Interviewer: The target is V-type ATP synthase subunit F from Bacillota.

Target sequence: MHMKLITDNRELALGSRLSGIQTREVDEHTDLSEEWNMAVEDTDLGVLYLSKHVAEALQEEIDTFRAKHHRPIVVVLPEQKEN

Starting nanobody, numbered sequentially: QVQLVESGGGLVQAGDSLRLSCAASGRTFRSRNLGWFRQALGKEREFVAVIMPIFDKTYYTDSVKGRFTISRDNAKNTVYLQMNSLKPEDTAVYYCARASGFSVERSRSPSGADYWGQGTQVTVSS

Folding the sequences together gives this model.
């Protein structure tokens, strides 16, 4: 079982990669629906971490998915501050 | 279910200003990309402007840069298009749209919208 992070926050992405978490850093050119579909279709994925803004954007997908599936566990991270 | 309702269109003279509003209903407004497209008689629907809240960015088609400003009020679930220095070529039906995804490429394409308003007519006479 693997863990994955999808985030718009560069500092969080760097920290997660240093911790060995597979990380997708997204920006305004990223097809976020495609990234979501690839993540939830990965049968080896146990936990999917999303930063707050990414989770808000995907809320409909998350709600629909949770109603039908138990894995991956979708965890929304708290808002990160840039220093 | 998302509904988009445009208002603020009308008949104006060249050089005038007009402010369009797009009231969005539904749960997922704050982080979604919303924008404006327009369709002139006999033409295809074309991109005008989009506001992308997650990346804190706005994009405009070249012909409206410096004249049009897109903005949003999260408390009212409303997106605005302030149109200044209107020209006859701005005459069109203006549509509010919500992008089906997050990329600027998808948000600028009519095929990338999953919800449309009914449209509001803007007519600019010379």
């Amino acid at each position: 079982m693997h863990m994955k992070l999808i985030t718009d926050n560069r500092e969080l992405a760097l920290g997660s990669r240093l911790s060995g978490i597979q990380t997708r850093e997204v920006d305004e050119h990223t097809d976020l629906s495609e990234e979501w579909n690839m993540a939830v279709e990965d049968t080896d994925l146990g936990v999917l971490y999303l930063s707050k803004h990414v989770a808000e954007a995907l809320q409909e997908e998350i709600d629909t998915f949770r109603a039908k599936h138990h894995r991956p566990i979708v965890v929304v991270l708290p808002e990160q501050k840039e220093n | 279910q998302v509904q988009l309702v445009e208002s603020g269109g009308g008949l104006v003279q060249a050089g005038d200003s007009l402010r369009l509003s797009c009231a969005a209903s539904g749960r997922t407004f704050r982080s979604r990309n919303l924008g404006w497209f327009r369709q002139a008689l006999g033409k295809e629907r074309e991109f005008v402007a989009v506001i992308m809240p997650i990346f804190d960015k706005t994009y405009y088609t070249d012909s409206v840069k410096g004249r049009f400003t897109i903005s949003r009020d999260n408390a009212k679930n409303t997106v605005y298009l302030q149109m200044n220095s209107l020209k006859p070529e701005d005459t069109a039906v203006y549509y509010c749209a919500r992008a089906s995804g997050f990329s600027v490429e998808r948000s600028r394409s009519p095929s990338g919208a999953d919800y449309w308003g009914q449209g509001t007519q803007v007519t600019v006479s010379s």

Designer: All structures and binding effects here are computed by a model rather than measured.

Interviewer: The first candidate has lysine in place of the binder's Ser31, which touches the target's Glu56 from CDR1, and isoleucine in place of Tyr59, which hydrogen-bonds to the target's Glu28 from CDR2. Is it stronger or weaker?

Designer: Neither, it is predicted to be about on par, so the starting design remains the incumbent. Lys31 forms a salt bridge with Glu56, while Ile59 makes no lasting contact. Gain and loss may cancel.

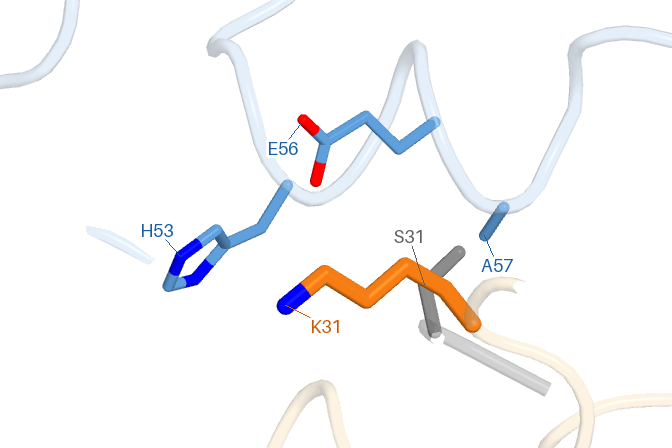
Lysine in place of Ser31 near the target's His53, Glu56 and Ala57, with the old side chain gray, the new orange and target residues blue. The close-ups each come from a single predicted structure, whose polar contacts are dashed; the text follows the consensus of the predictions, so the two can differ.

Interviewer: The binder's Arg32 bonds to the target's Ala57 backbone and pairs with Glu60, while Glu105 in CDR3 hydrogen-bonds to the target's His29. What do histidine in place of Arg32 and leucine in place of Glu105 do to affinity?

Designer: They sharply reduce predicted affinity. The model cannot place this candidate reliably, but histidine is shorter and mostly uncharged, and leucine's side chain cannot hydrogen-bond, so either could be responsible.

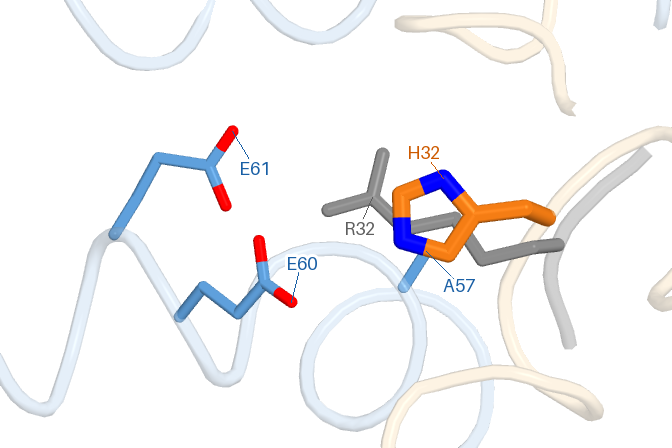
Histidine in place of Arg32, overlaid on the incumbent's pose, with the target's Ala57, Glu60 and Glu61.

Interviewer: The binder's Phe55 lies against the target's Val26, Asp27 and Glu28. What would you anticipate from leucine there, with asparagine in place of Tyr59?

Designer: A decline in predicted binding, with the pose uncertain. Removing both aromatic rings around the target's Glu28 may cost too much.

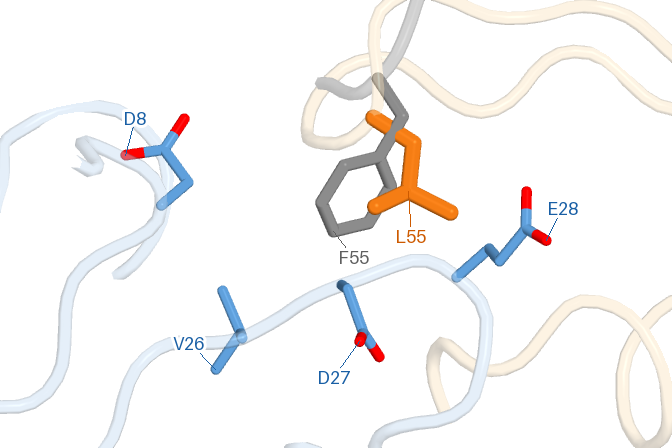
Leucine in place of Phe55, with the target's Asp8, Val26, Asp27 and Glu28.

Interviewer: Does the target get a stronger partner with phenylalanine in place of Tyr59 and isoleucine in place of Gly101, a CDR3 residue without regular contacts?

Designer: No, an equivalent one in the model. Phe59 rests on the target's Glu28 without the hydrogen bond, and Ile101 reaches the target's Leu32, Ser33, Ala57 and Leu58. The added hydrophobic contact brings no net gain.

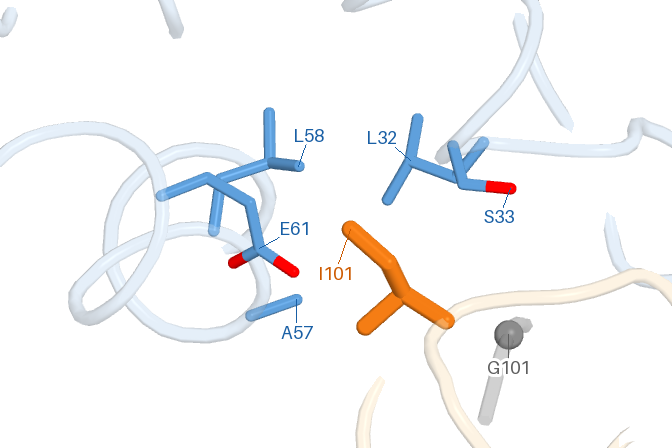
Isoleucine in place of Gly101, with the target's Leu32, Ser33, Ala57 and Leu58.

Interviewer: The binder's Thr28 grazes the target's Glu60, and Phe102 sits against the target's Leu32 and Ala57. Is a candidate with lysine in place of Thr28 and valine in place of Phe102 stronger or weaker?

Designer: Weaker, by prediction, and its placement is unclear. Branched valine might constrain CDR3 awkwardly, but lysine could equally be the cause.

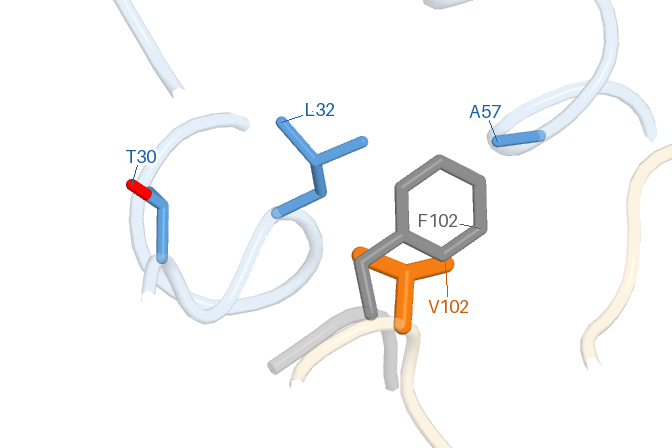
Valine in place of Phe102, with the target's Thr30, Leu32 and Ala57.

Interviewer: What happens to affinity with lysine in place of Arg32, the partner of the target's Glu60, and histidine in place of Ser100, which has no stable contact?

Designer: Predicted affinity holds. Lys32 loses the salt bridge but keeps the hydrogen bond to the target's Ala57 backbone, and His100 only brushes the target's Ser33. That bridge seems dispensable here.

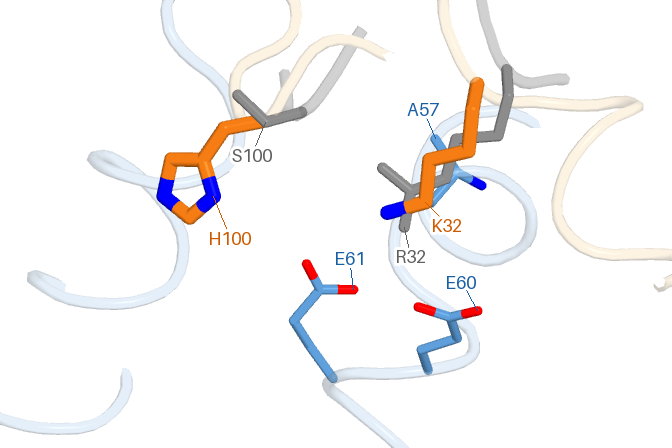
Lysine in place of Arg32 and histidine in place of Ser100, with the target's Ala57, Glu60 and Glu61.

Interviewer: What would you expect from arginine in place of Ser31, beside the target's Glu56, and leucine in place of Phe102, against the target's Leu32 and Ala57?

Designer: Essentially no change in predicted binding. Arg31 pairs with Glu56 and hydrogen-bonds to the target's His53, while Leu102 keeps the ring's contacts. An aromatic residue seems unnecessary at 102.

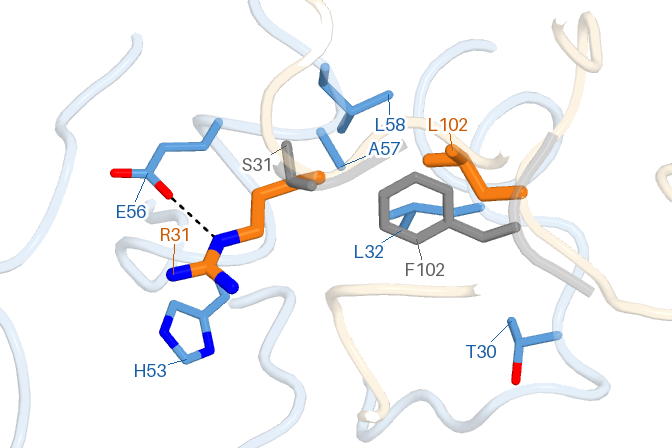
Arginine in place of Ser31 and leucine in place of Phe102, with the target's Leu32, His53, Glu56 and Ala57.

Interviewer: The binder's Ile54 touches the target's Asp8 and His53. Does leucine in place of both Ile54 and its neighbor Phe55 make a stronger partner?

Designer: No, a comparable one, as modelled. Leu54 additionally reaches the target's Val54, while Leu55 gives up the target's Val26. So leucine at 55 can be tolerated, at least alongside Leu54 and Tyr59.

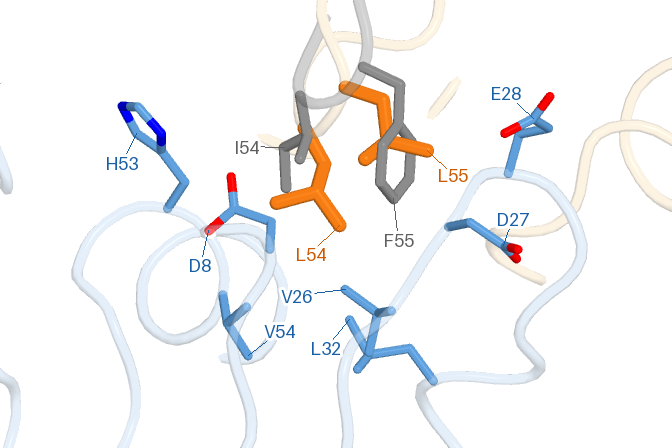
Leucine in place of Ile54 and Phe55, with the target's Asp8, Val26, Asp27, Glu28, His53 and Val54.

Interviewer: Now take leucine in place of Phe55, with proline in place of Glu105, which bonds to the target's His29. Stronger or weaker?

Designer: Much weaker in the prediction, with no dependable pose. Proline removes the hydrogen-bonding side chain and restricts the backbone. Both candidates lacking Glu105 fall steeply, which suggests it matters, though neither changes it alone.

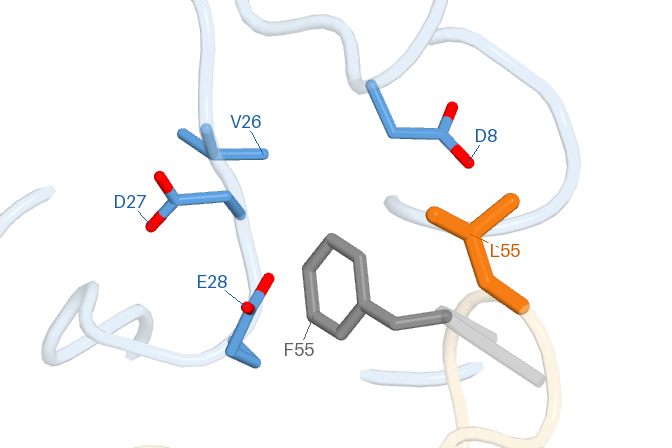
Leucine in place of Phe55, with the target's Asp8, Val26, Asp27 and Glu28.

Interviewer: What do lysine in place of Ser31, near the target's Glu56, and glycine in place of Phe102, against the target's Leu32 and Ala57, do to affinity?

Designer: They greatly raise predicted affinity, and this becomes the incumbent. Lys31 lies along the target's His53, Glu56 and Ala57, Gly102 skims the target's Thr30 and Asp31, and the binder's Arg27 gains a salt bridge to the target's Asp63. Lys31 brought no gain alongside Ile59, so glycine may help by letting CDR3 settle, but neither substitution is isolated.

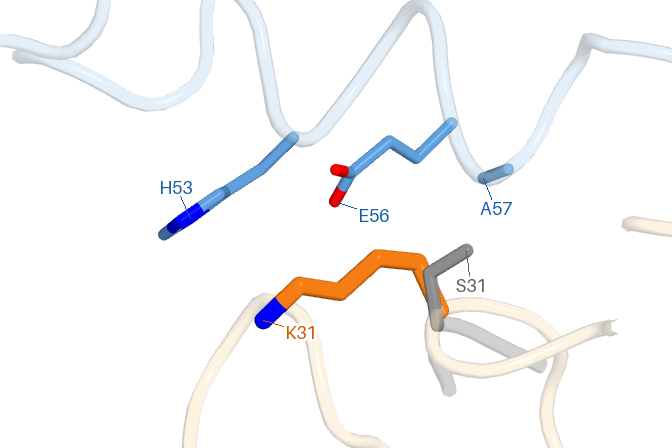
Lysine in place of Ser31, with the target's His53, Glu56 and Ala57.

Interviewer: Here the binder's Ile54 touches the target's Asp8, His53 and Ala57, and Phe55 still covers the target's Val26 to Glu28. What would you anticipate from leucine in place of Ile54 and arginine in place of Phe55?

Designer: A predicted improvement, so both carry forward into a new incumbent. The pose shifts. Arg55 forms a salt bridge with the target's Asp8 and a hydrogen bond with His53, while Leu54 meets the target's Asp8, Asp27, His53 and Val54. The binder's Lys31 loses its contacts. A long, positive side chain plausibly suits this acidic patch.

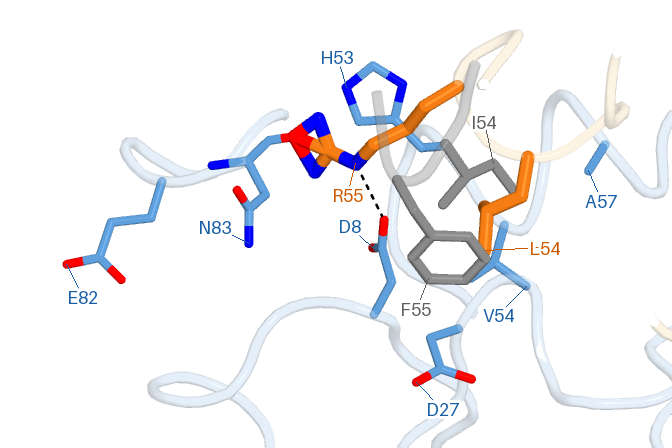
Leucine in place of Ile54 and arginine in place of Phe55, with the target's Asp8, Asp27, His53 and Val54.

Interviewer: Is there a stronger partner in glycine in place of Thr28, which grazes the target's Glu60, and serine in place of the now disengaged Lys31?

Designer: No, the model rates it as equivalent, and the incumbent stays. Gly28's backbone hydrogen-bonds to Glu60, and Ser31 bonds to the target's Glu61. Lysine at 31 appears unnecessary in this pose.

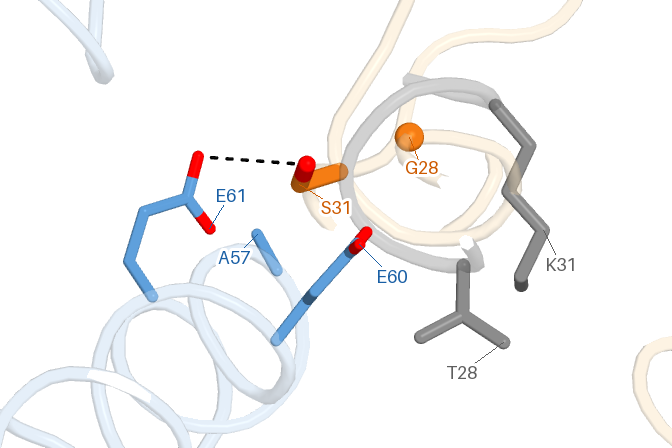
Glycine in place of Thr28 and serine in place of Lys31 near the target's Ala57, Glu60 and Glu61, with the incumbent overlaid on the new pose.

Interviewer: The binder's Gly101 just reaches the target's Asp31 and Ser33, and Ser103 rests on the target's His29. Is lysine in place of Gly101, with asparagine in place of Ser103, stronger or weaker?

Designer: About level in predicted strength. Lys101 only brushes Asp31, forming no salt bridge, and Asn103 stays on His29, so the interface changes little.

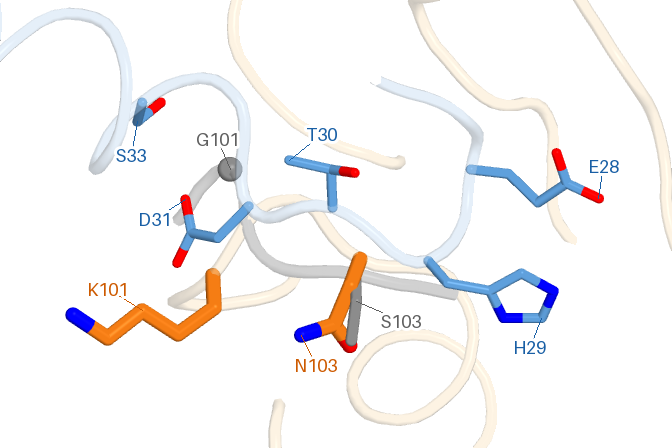
Lysine in place of Gly101 and asparagine in place of Ser103, with the target's His29, Asp31 and Ser33.

Interviewer: The binder's Arg32 now hydrogen-bonds to the target's Ser33 and pairs with Glu61. What does lysine there do, together with asparagine in place of Ser103?

Designer: It leaves predicted affinity alone. Lys32 bridges the target's Glu60 and Glu61, and Asn103 bonds to the target's His29 backbone, although the binder's Glu105 no longer presses against that histidine. Either positive residue seems adequate at 32.

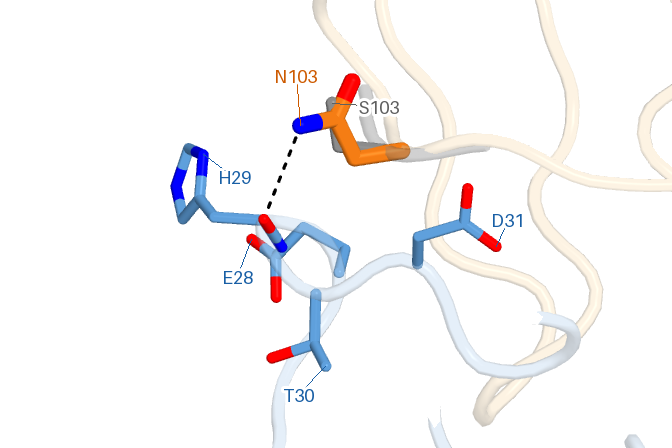
Asparagine in place of Ser103, with the target's Glu28, His29, Thr30 and Asp31.

Interviewer: What would you expect from threonine in place of Arg55, which holds the target's Asp8 and His53, and glutamine in place of Ser103, on the target's His29?

Designer: A steep predicted decline, without a trustworthy pose. Threonine lacks arginine's reach and charge, a likely cause, though glutamine may contribute.

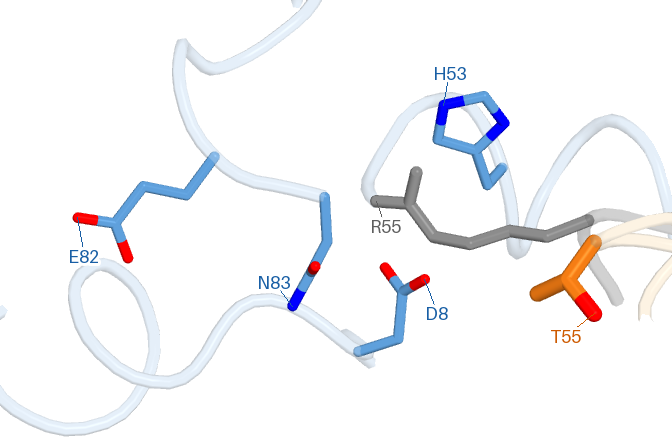
Threonine in place of Arg55, overlaid on the incumbent's pose, with the target's Asp8 and His53.

Interviewer: The binder's Pro53 touches the target's Ala57, and Val104 lies against the target's Glu28, bonded backbone to backbone. Do methionine in place of Pro53 and serine in place of Val104 give a stronger partner?

Designer: No, a far weaker one in the model. Both keep the same contacts, so those don't explain it. Proline's rigidity or valine's preference for an extended backbone might matter.

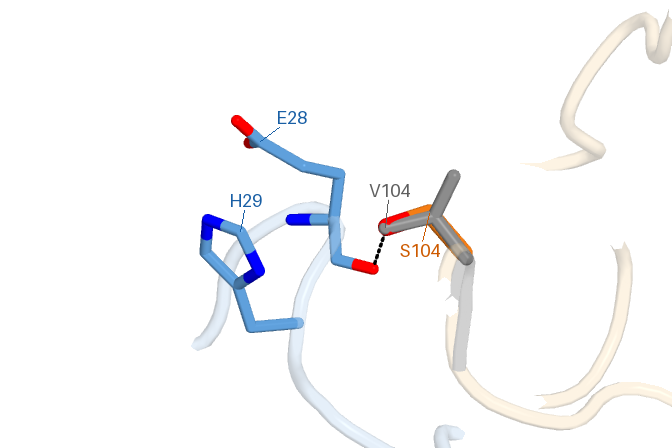
Serine in place of Val104, with the target's Glu28 and His29.

Interviewer: Is asparagine in place of both Thr28, near the target's Glu60, and Arg55, on the target's Asp8 and His53, stronger or weaker?

Designer: Far weaker, as predicted. Asn28 still grazes Glu60, but Asn55 leaves Asp8 and His53 to bond with the target's Glu28. Losing arginine's contacts probably outweighs a new salt bridge between the binder's Arg98 and Glu60.

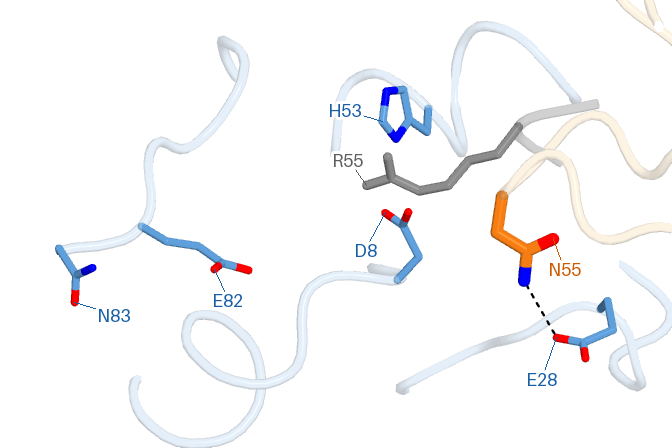
Asparagine in place of Arg55, with the target's Asp8, Glu28 and His53.

Interviewer: What happens to affinity with asparagine in place of Arg55 and glycine in place of Arg32, which holds the target's Ser33 and Glu61?

Designer: Predicted affinity drops heavily. Gly32 has no lasting contact, and Asn55 again turns to the target's Glu28. The binder's Ser100 picks up Ser33 and Glu61, apparently too little to make up for both arginines.

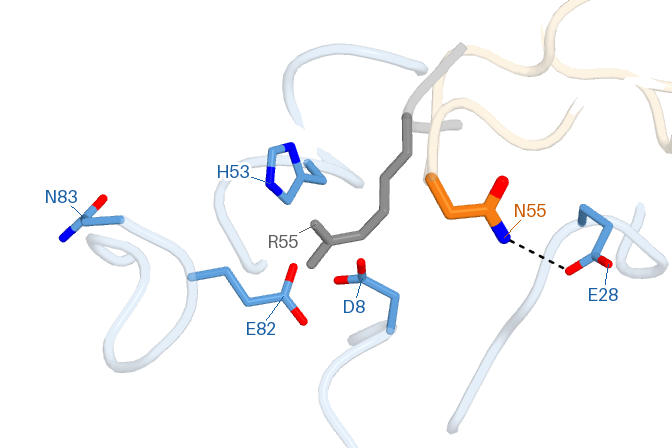
Asparagine in place of Arg55, shown beside the target's Asp8, Glu28 and His53.

Interviewer: What would you anticipate from lysine in place of Leu54, which sits among the target's Asp8, Asp27, His53 and Val54, and tyrosine in place of Arg55?

Designer: A large predicted decline, with the pose unresolved. Moving the positive charge one position along seems not to replace the leucine and arginine pair.

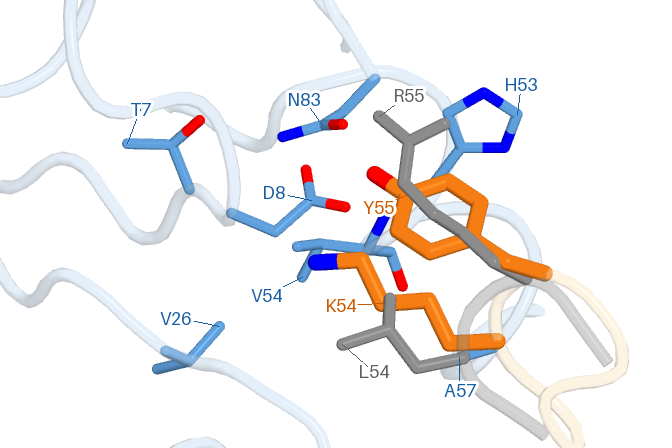
Lysine in place of Leu54 and tyrosine in place of Arg55, overlaid on the incumbent's pose, with the target's Asp8, Val26, His53 and Val54.

Interviewer: Which design is best overall?

Designer: The incumbent with Lys31, Leu54, Arg55 and Gly102. It is predicted to bind far better than the start, with moderate confidence in its interface.

Its sequence: QVQLVESGGGLVQAGDSLRLSCAASGRTFRKRNLGWFRQALGKEREFVAVIMPLRDKTYYTDSVKGRFTISRDNAKNTVYLQMNSLKPEDTAVYYCARASGGSVERSRSPSGADYWGQGTQVTVSS

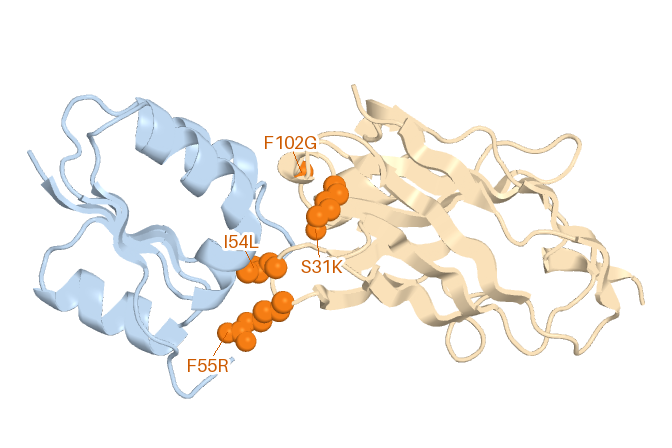
The final complex, with the target pale blue, the binder pale orange and side chains differing from the start as orange spheres.

Interviewer: What does this target want from a binder?

Designer: The predictions favor positive side chains facing its acidic surface. In the binder, that means Arg55 against the target's Asp8 and His53, arginine or lysine at 32 against Glu61, Lys57 against Glu28, and Arg106 against Asp31, though those last two are never varied. They also favor hydrophobic Leu54 by the target's His53 and Val54, Pro53 on its Ala57, and glycine at 102. Binder residues 103 to 105 follow the target's Glu28 and His29, with serine or asparagine at 103, Val104 pairing backbones and Glu105 hydrogen-bonding. The binder's Tyr59 supports this at Glu28.

The predictions argue against replacing Arg55 with a neutral residue, replacing Glu105, or changing Pro53 and Val104 together, though all this evidence comes from paired substitutions. Extra contacts from binder positions 28, 31 and 101 do not reliably bring a predicted gain.